Client: My target is LptA, the bacterial periplasmic protein that helps transport lipopolysaccharide. What site does the minibinder cover?

Consultant: A largely hydrophobic surface formed by LptA's strands, together with its C-terminal segment. All structures and binding effects here are computed predictions, with no experimental measurements behind them.

Client: Here is the target: MYRKIVILLLSLCSLYAEKIEINAKIFEGNKDSQTGVFSKDVSIRQGKDYLNCQVLTIRTNKDNKIASYEAQYVTSFSISLNKDNFKGKADKIVYDVNKNTYELIGNVKITENNKELSADYIYINQNDGTYKVKSDKANKPVKLIFEIAK

And the starting binder, our first baseline: NILTVESEEDELTLKELLELVKEAIEKYLKEQGYSEEEIKKAVKNIHKDIENFFKRIPQLFPPDGLIKRAAKAWAQGN

Structure prediction before any mutation:
């Protein structure tokens, strides 16, 4: 029902938290559907970590608690941990808070330290430890590339 | 040397993916003359790296509070 352009800056207590920046050109809220949509060049950044997408949709439940996150057209993401750098892309990434499930959907490619996993779908349920990797195309199998040292 | 592993199956569990990689490593390293102990260690190391891919995915969204708090504050303010 409203259209707003929002740049939202969040700071944690300075004791030991890095500043998180969320940038988008458009933010739209709909109370009837309990959704907030950040769109047009969405950037989430904390220190060296980032996620870039075109649309970030956040849904709330009846208690105004977050029920899900959906990032669409995730052109790049990166998580740095010491010497390791985990990077990738996907057409869509969904986190369902109540089920504690993560889905990476469409043209999924992730890399870390010269290792690469390519797939059309990745599913993670953190509650029961189920992990699945799928390919929907006969000519695009699940593909893993890695180095073996001699 | 770069090893590429491709699945013929449409869907794999993590366990099935790890087994495919184990078979590929065993075949390649046996052809290169490595001992069974060396092959076992290589499989273990690569399995750990693959498992880490799946541990990293939950870290894509900032720690529990910040995006959740921003979205929650918006929902309560509107």
């Amino acid at each position: 029902m409203y259209r707003k352009i929002v740049i939202l800056l969040l700071s944690l207590c300075s004791l030991y938290a890095e500043k998180i920046e969320i940038n988008a050109k458009i933010f739209e809220g709909n109370k009837d559907s309990q959704t907030g949509v950040f769109s047009k060049d969405v950037s989430i950044r904390q220190g060296k970590d980032y996620l870039n997408c075109q649309v970030l949709t956040i849904r709330t439940n009846k208690d105004n608690k977050i029920a899900s996150y959906e990032a669409q057209y995730v052109t790049s993401f990166s998580i740095s941990l010491n010497k390791d750098n985990f990077k990738g892309k996907a057409d869509k990434i969904v986190y369902d808070v109540n089920k504690n499930t993560y889905e990476l959907i469409g043209n999924v490619k992730i890399t870390e330290n010269n290792k690469e996993l390519s797939a059309d779908y990745i599913y993670i349920n953190q509650n029961d430890g189920t992990y699945k990797v799928k390919s929907d195309k006969a000519n695009k199998p699940v593909k893993l590339i890695f180095e073996i040292a001699k | 040397n770069i090893l590429t592993v491709e699945s013929e199956e449409d869907e794999l569990t993590l366990k099935e993916l790890l087994e495919l990689v184990k078979e590929a490593i065993e075949k390649y390293l046996k052809e290169q003359g490595y001992s069974e102990e060396e092959i076992k260690k290589a499989v273990k190391n690569i399995h750990k790296d693959i498992e880490n891919f799946f541990k990293r995915i939950p870290q894509l969204f900032p720690p529990d509070g910040l995006i959740k708090r921003a979205a929650k504050a918006w929902a309560q303010g509107n």

What does Q59K do in the first round?

Consultant: It is predicted to be neutral. In the binder's second helix, Gln59 only grazes target Ile79. Lysine rests against target Leu81, but brings no advantage, so the baseline stays.

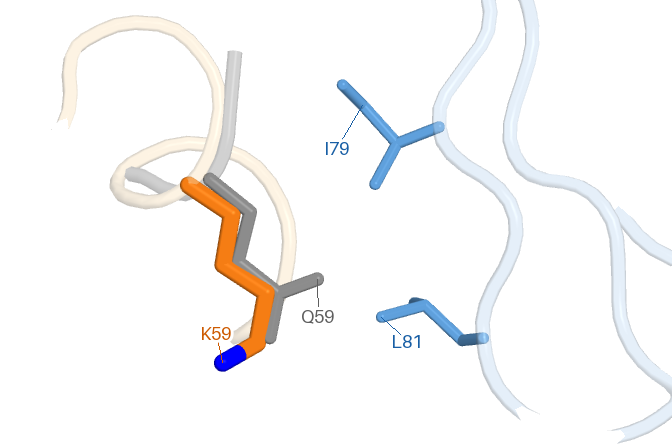
Q59K, with the old side chain gray, the new one orange, and target Ile79 and Leu81 blue. Only one of the repeated predictions is pictured each time, with dashes for its possible hydrogen bonds; the discussion ignores those that don't recur across predictions.

Client: And F53H, in the same helix?

Consultant: Predicted binding is about the same. Phe53 spreads across a target patch including Phe86, Ile110 and Leu117. Histidine covers less but hydrogen-bonds to target Glu112, which may compensate.

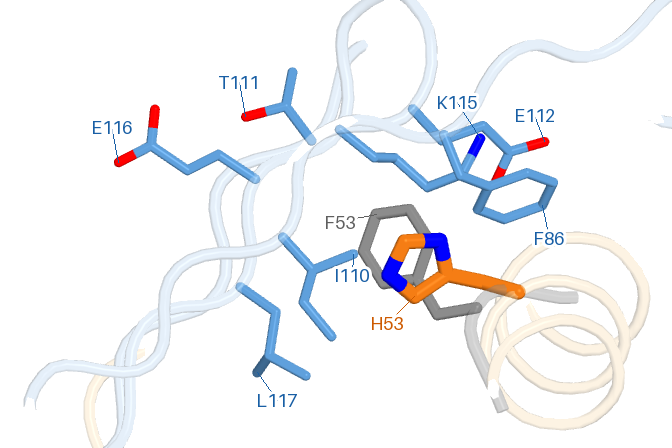
F53H among target Phe86, Ile110, Glu112 and Leu117.

Client: What about P58H?

Consultant: That is a poorer predicted binder. Pro58, also in the second helix, sits against target Tyr102 and Gln126. The variant cannot be placed reliably, so crowding by the larger ring is only a guess.

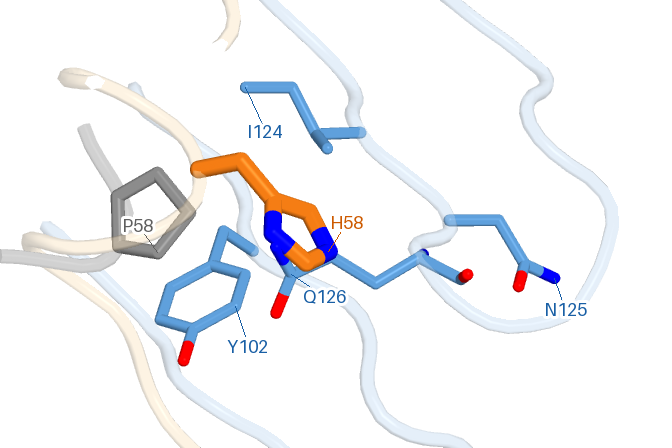
P58H overlaid on the earlier pose, near target Tyr102 and Gln126.

Client: How does L66A fare in the third helix?

Consultant: It is predicted to be neutral. Alanine still reaches target Ile20, suggesting that leucine's extra bulk is dispensable here.

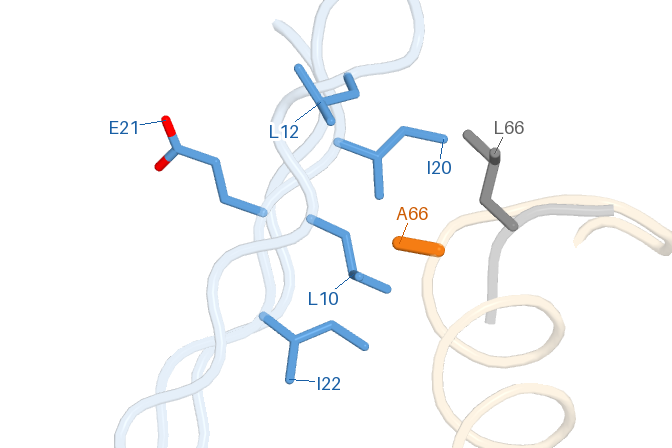
L66A beside target Ile20 and Ile22.

Client: And I2Y, in the first strand?

Consultant: Modelled binding hardly moves. Tyrosine lies against target Ile145 and Glu147, which isoleucine only brushes, but the closer contact brings no evident gain.

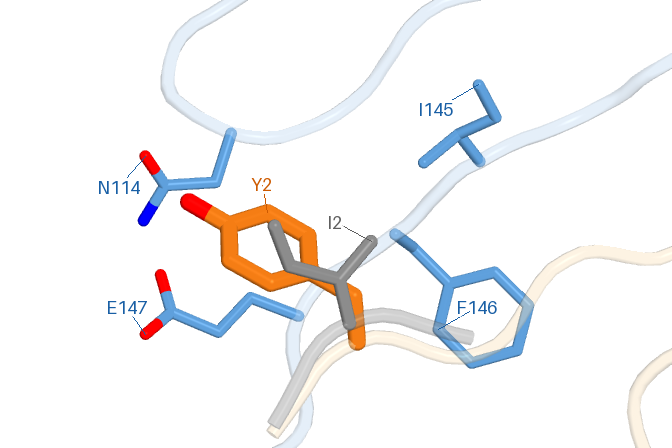
I2Y with target Ile145, Phe146 and Glu147.

Client: T4V, along that strand?

Consultant: This too is predicted to be neutral. Valine swaps threonine's hydroxyl for a methyl, preserving the branched shape and the contacts with target Lys143 and Ile145. The starting design remains the baseline.

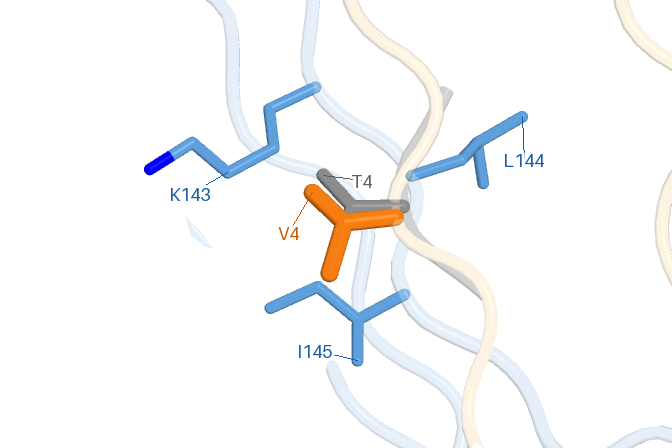
T4V beside target Lys143 and Ile145.

Client: What happens with P62G?

Consultant: It gives a far better predicted binder and becomes the baseline. In the loop between the second and third helices, proline skims target Ile44 and Gln46, while glycine skims Tyr95 and Tyr102. Nearby, binder Phe61 gains a backbone hydrogen bond to target Tyr69, and binder Leu60 reaches target Leu81. Glycine's flexibility may let these neighbours settle, although a few contacts elsewhere disappear.

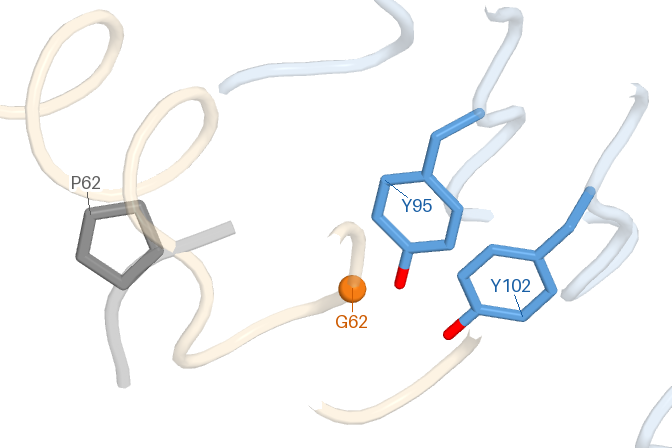
P62G near target Tyr95 and Tyr102, with the old binder overlaid on the new pose.

Client: And R56K+P58G?

Consultant: The pair is predicted to be neutral and is not kept. Lysine preserves arginine's salt bridge to target Asp84. Glycine trades proline's packing for backbone hydrogen bonds to target Tyr102 and Gln126, while binder Asp49 loses its salt bridge to target Lys115. Gains and losses may cancel.

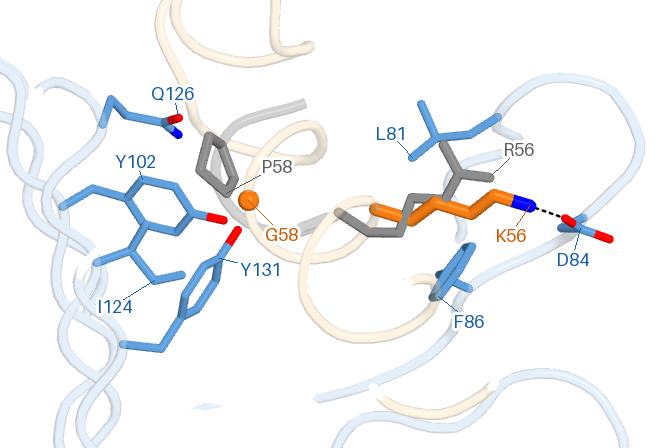
R56K+P58G with target Asp84, Phe86, Tyr102 and Gln126.

Client: What about P58G+G62P?

Consultant: That is a far poorer predicted binder. Gly58 replaces packing with a backbone hydrogen bond to target Gln126, and Pro62 makes little contact. Since P62G alone helps so much, restoring the rigid proline is the likelier cause.

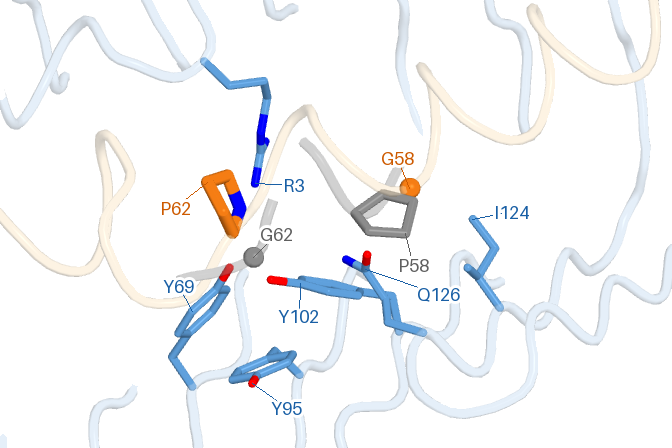
P58G+G62P near target Tyr69, Tyr102 and Gln126.

Client: And P58G+K68G?

Consultant: Together they are predicted to be beneficial, and both join the baseline. Position 58 loosens against target Tyr102, Ile124 and Gln126, and position 68, in the third helix, gives up target Ile66. Elsewhere, binder Phe61 gains target Leu104 and binder Ile25 gains target Ile148. The binder may seat better overall, but neither edit can take sole credit.

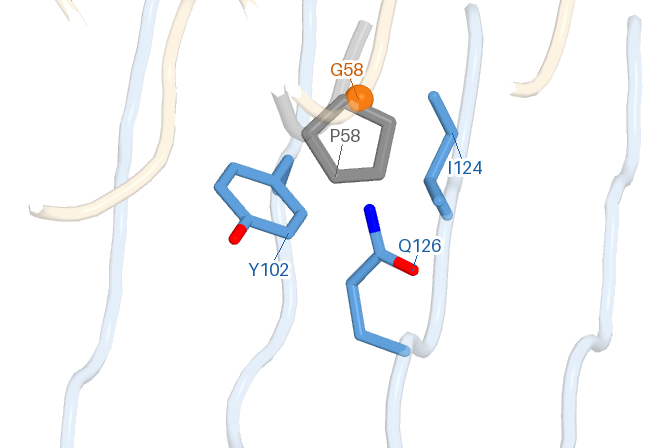
P58G with target Tyr102, Ile124 and Gln126.

Client: How does the round with E6D+D49L go?

Consultant: It is predicted to be strongly deleterious. The shorter Asp6 loses target Pro141 and Lys143, and its strand neighbours Leu3 and Val5 stop packing against target Phe146. In the second helix, Leu49 reaches that same ring but forfeits the salt bridge to target Lys115. Either edit, or both, could be responsible.

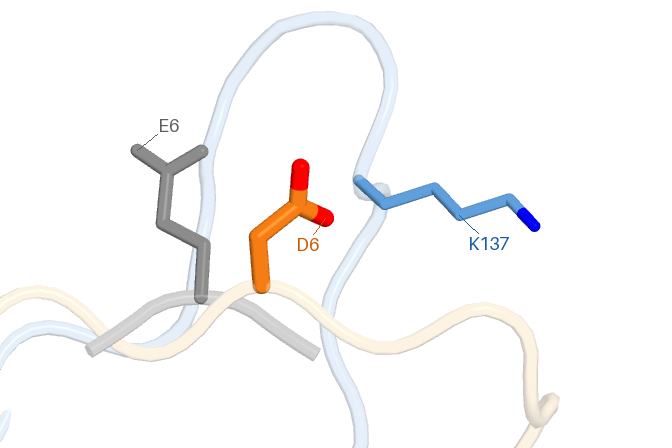
E6D near target Lys137, with the old binder overlaid on the new pose.

Client: W74Y, in the third helix?

Consultant: Predicted binding holds steady. Tyrosine loses target Gly36 but retains Phe27, Phe38 and Ile58, so a smaller aromatic seems sufficient.

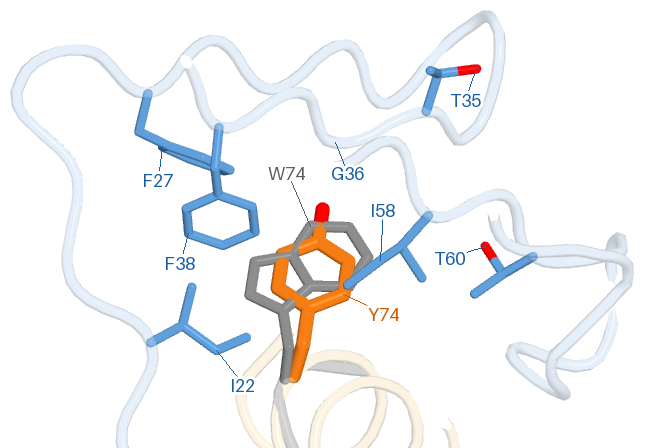
W74Y among target Phe27, Gly36, Phe38 and Ile58.

Client: What does I46T do in the second helix?

Consultant: It makes a better predicted binder and is carried forward. Threonine keeps isoleucine's contact with target Phe146 and adds a hydrogen bond to the backbone of target Ala149, which binder Asn45 now touches too. A side chain offering both a methyl and a hydroxyl plausibly suits this meeting of ring and backbone.

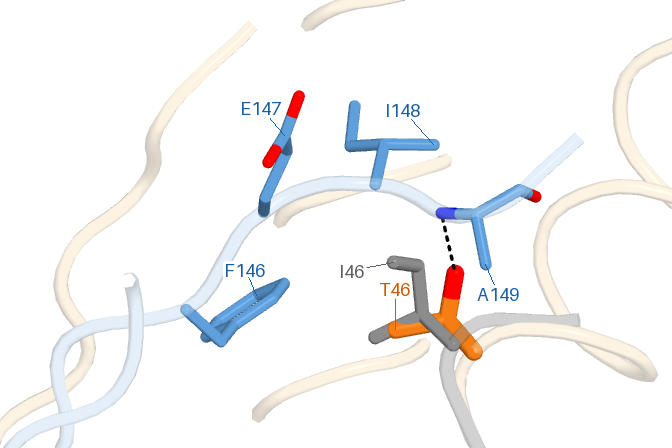
I46T beside target Phe146 and Ala149.

Client: And V21L, in the first helix?

Consultant: The edit is predicted to be neutral. Leucine keeps target Phe146 and extends to target Leu144, but binder Val5 stops packing there, so one contact may simply replace another.

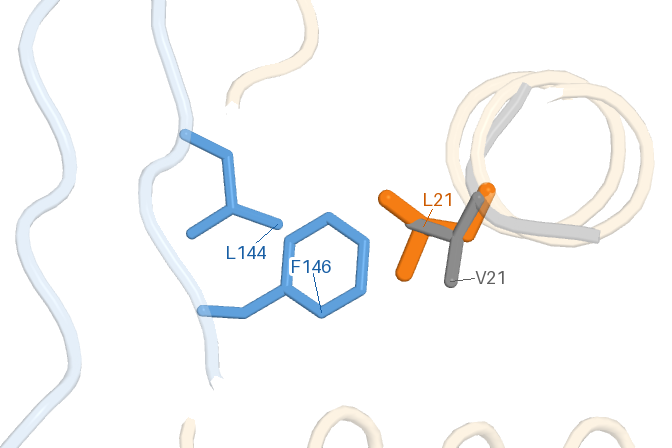
V21L with target Leu144 and Phe146.

Client: What about E9D?

Consultant: Expected binding is essentially unchanged. This loop glutamate has no lasting target contact, and aspartate merely brushes target Ser135.

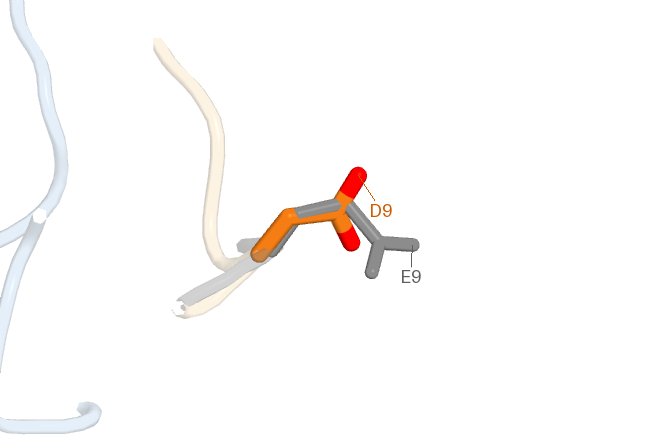
E9D, with no target residue close enough to draw.

Client: L60T+K72I?

Consultant: The result is neither a better nor a poorer predicted binder. Thr60 keeps target Ile79 but loses Leu81 and Phe86. Binder Ile57 picks up the latter, perhaps compensating. Position 72, in the third helix, only grazes target Ile66 either way.

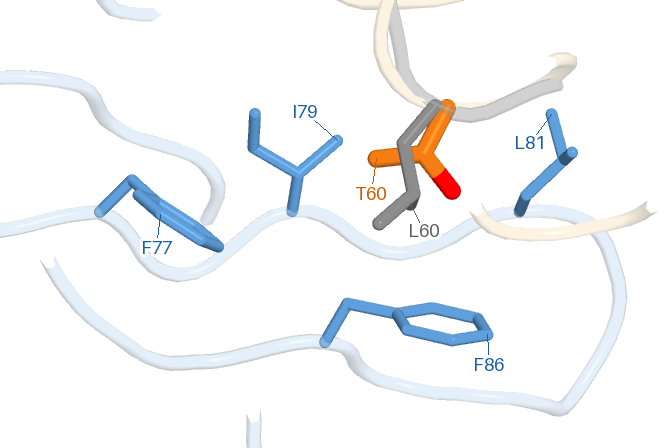
L60T among target Ile79, Leu81 and Phe86.

Client: And E6L+Q59A?

Consultant: They are predicted to be neutral, leaving the baseline in place. Leu6 loses target Pro141 but retains Lys143, suggesting that a negative charge is not essential. Position 59 remains on the fringe, near target Leu81.

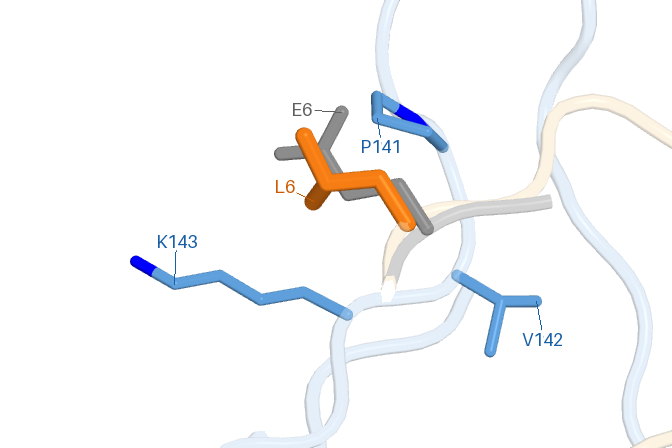
E6L beside target Pro141 and Lys143.

Client: Which design is best overall?

Consultant: The one carrying I46T+P58G+P62G+K68G, a far better predicted binder than the start: NILTVESEEDELTLKELLELVKEAIEKYLKEQGYSEEEIKKAVKNTHKDIENFFKRIGQLFGPDGLIGRAAKAWAQGN

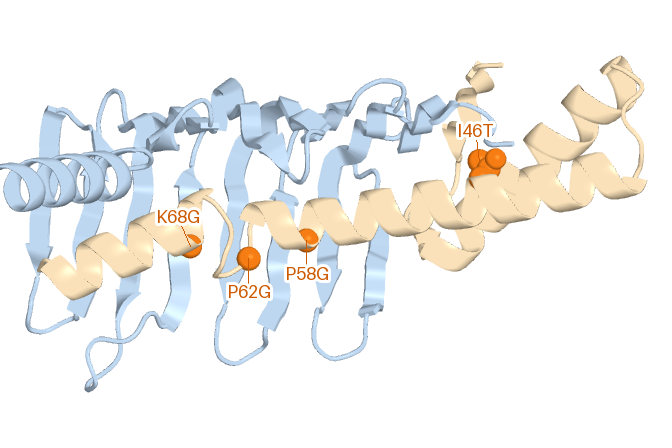
The final complex, with the target pale blue, the binder pale orange, and side chains differing from the start as orange spheres.

Client: So what does LptA want from a binder?

Consultant: The predictions favor backbone pairing between the binder's first strand and target Val142, Leu144 and Phe146, with hydrophobic binder residues Leu3, Val5, Val21, Ile25 and Ile50 gathered around that phenylalanine. Binder aromatics Phe53, Phe54, Phe61 and Trp74 cover the hydrophobic strands, though histidine at 53 and tyrosine at 74 are tolerated. Binder Asp49 and Arg56 supply complementary charges for target Lys115 and Asp84.

Among the edits, they most clearly favor glycine at 62, followed by a hydrogen-bonding threonine at 46 and the paired glycines at 58 and 68. They disfavor proline at 62, histidine at 58, and aspartate at 6 combined with leucine at 49. Extra contact at the fringe, as at binder positions 2 and 59, makes little predicted difference.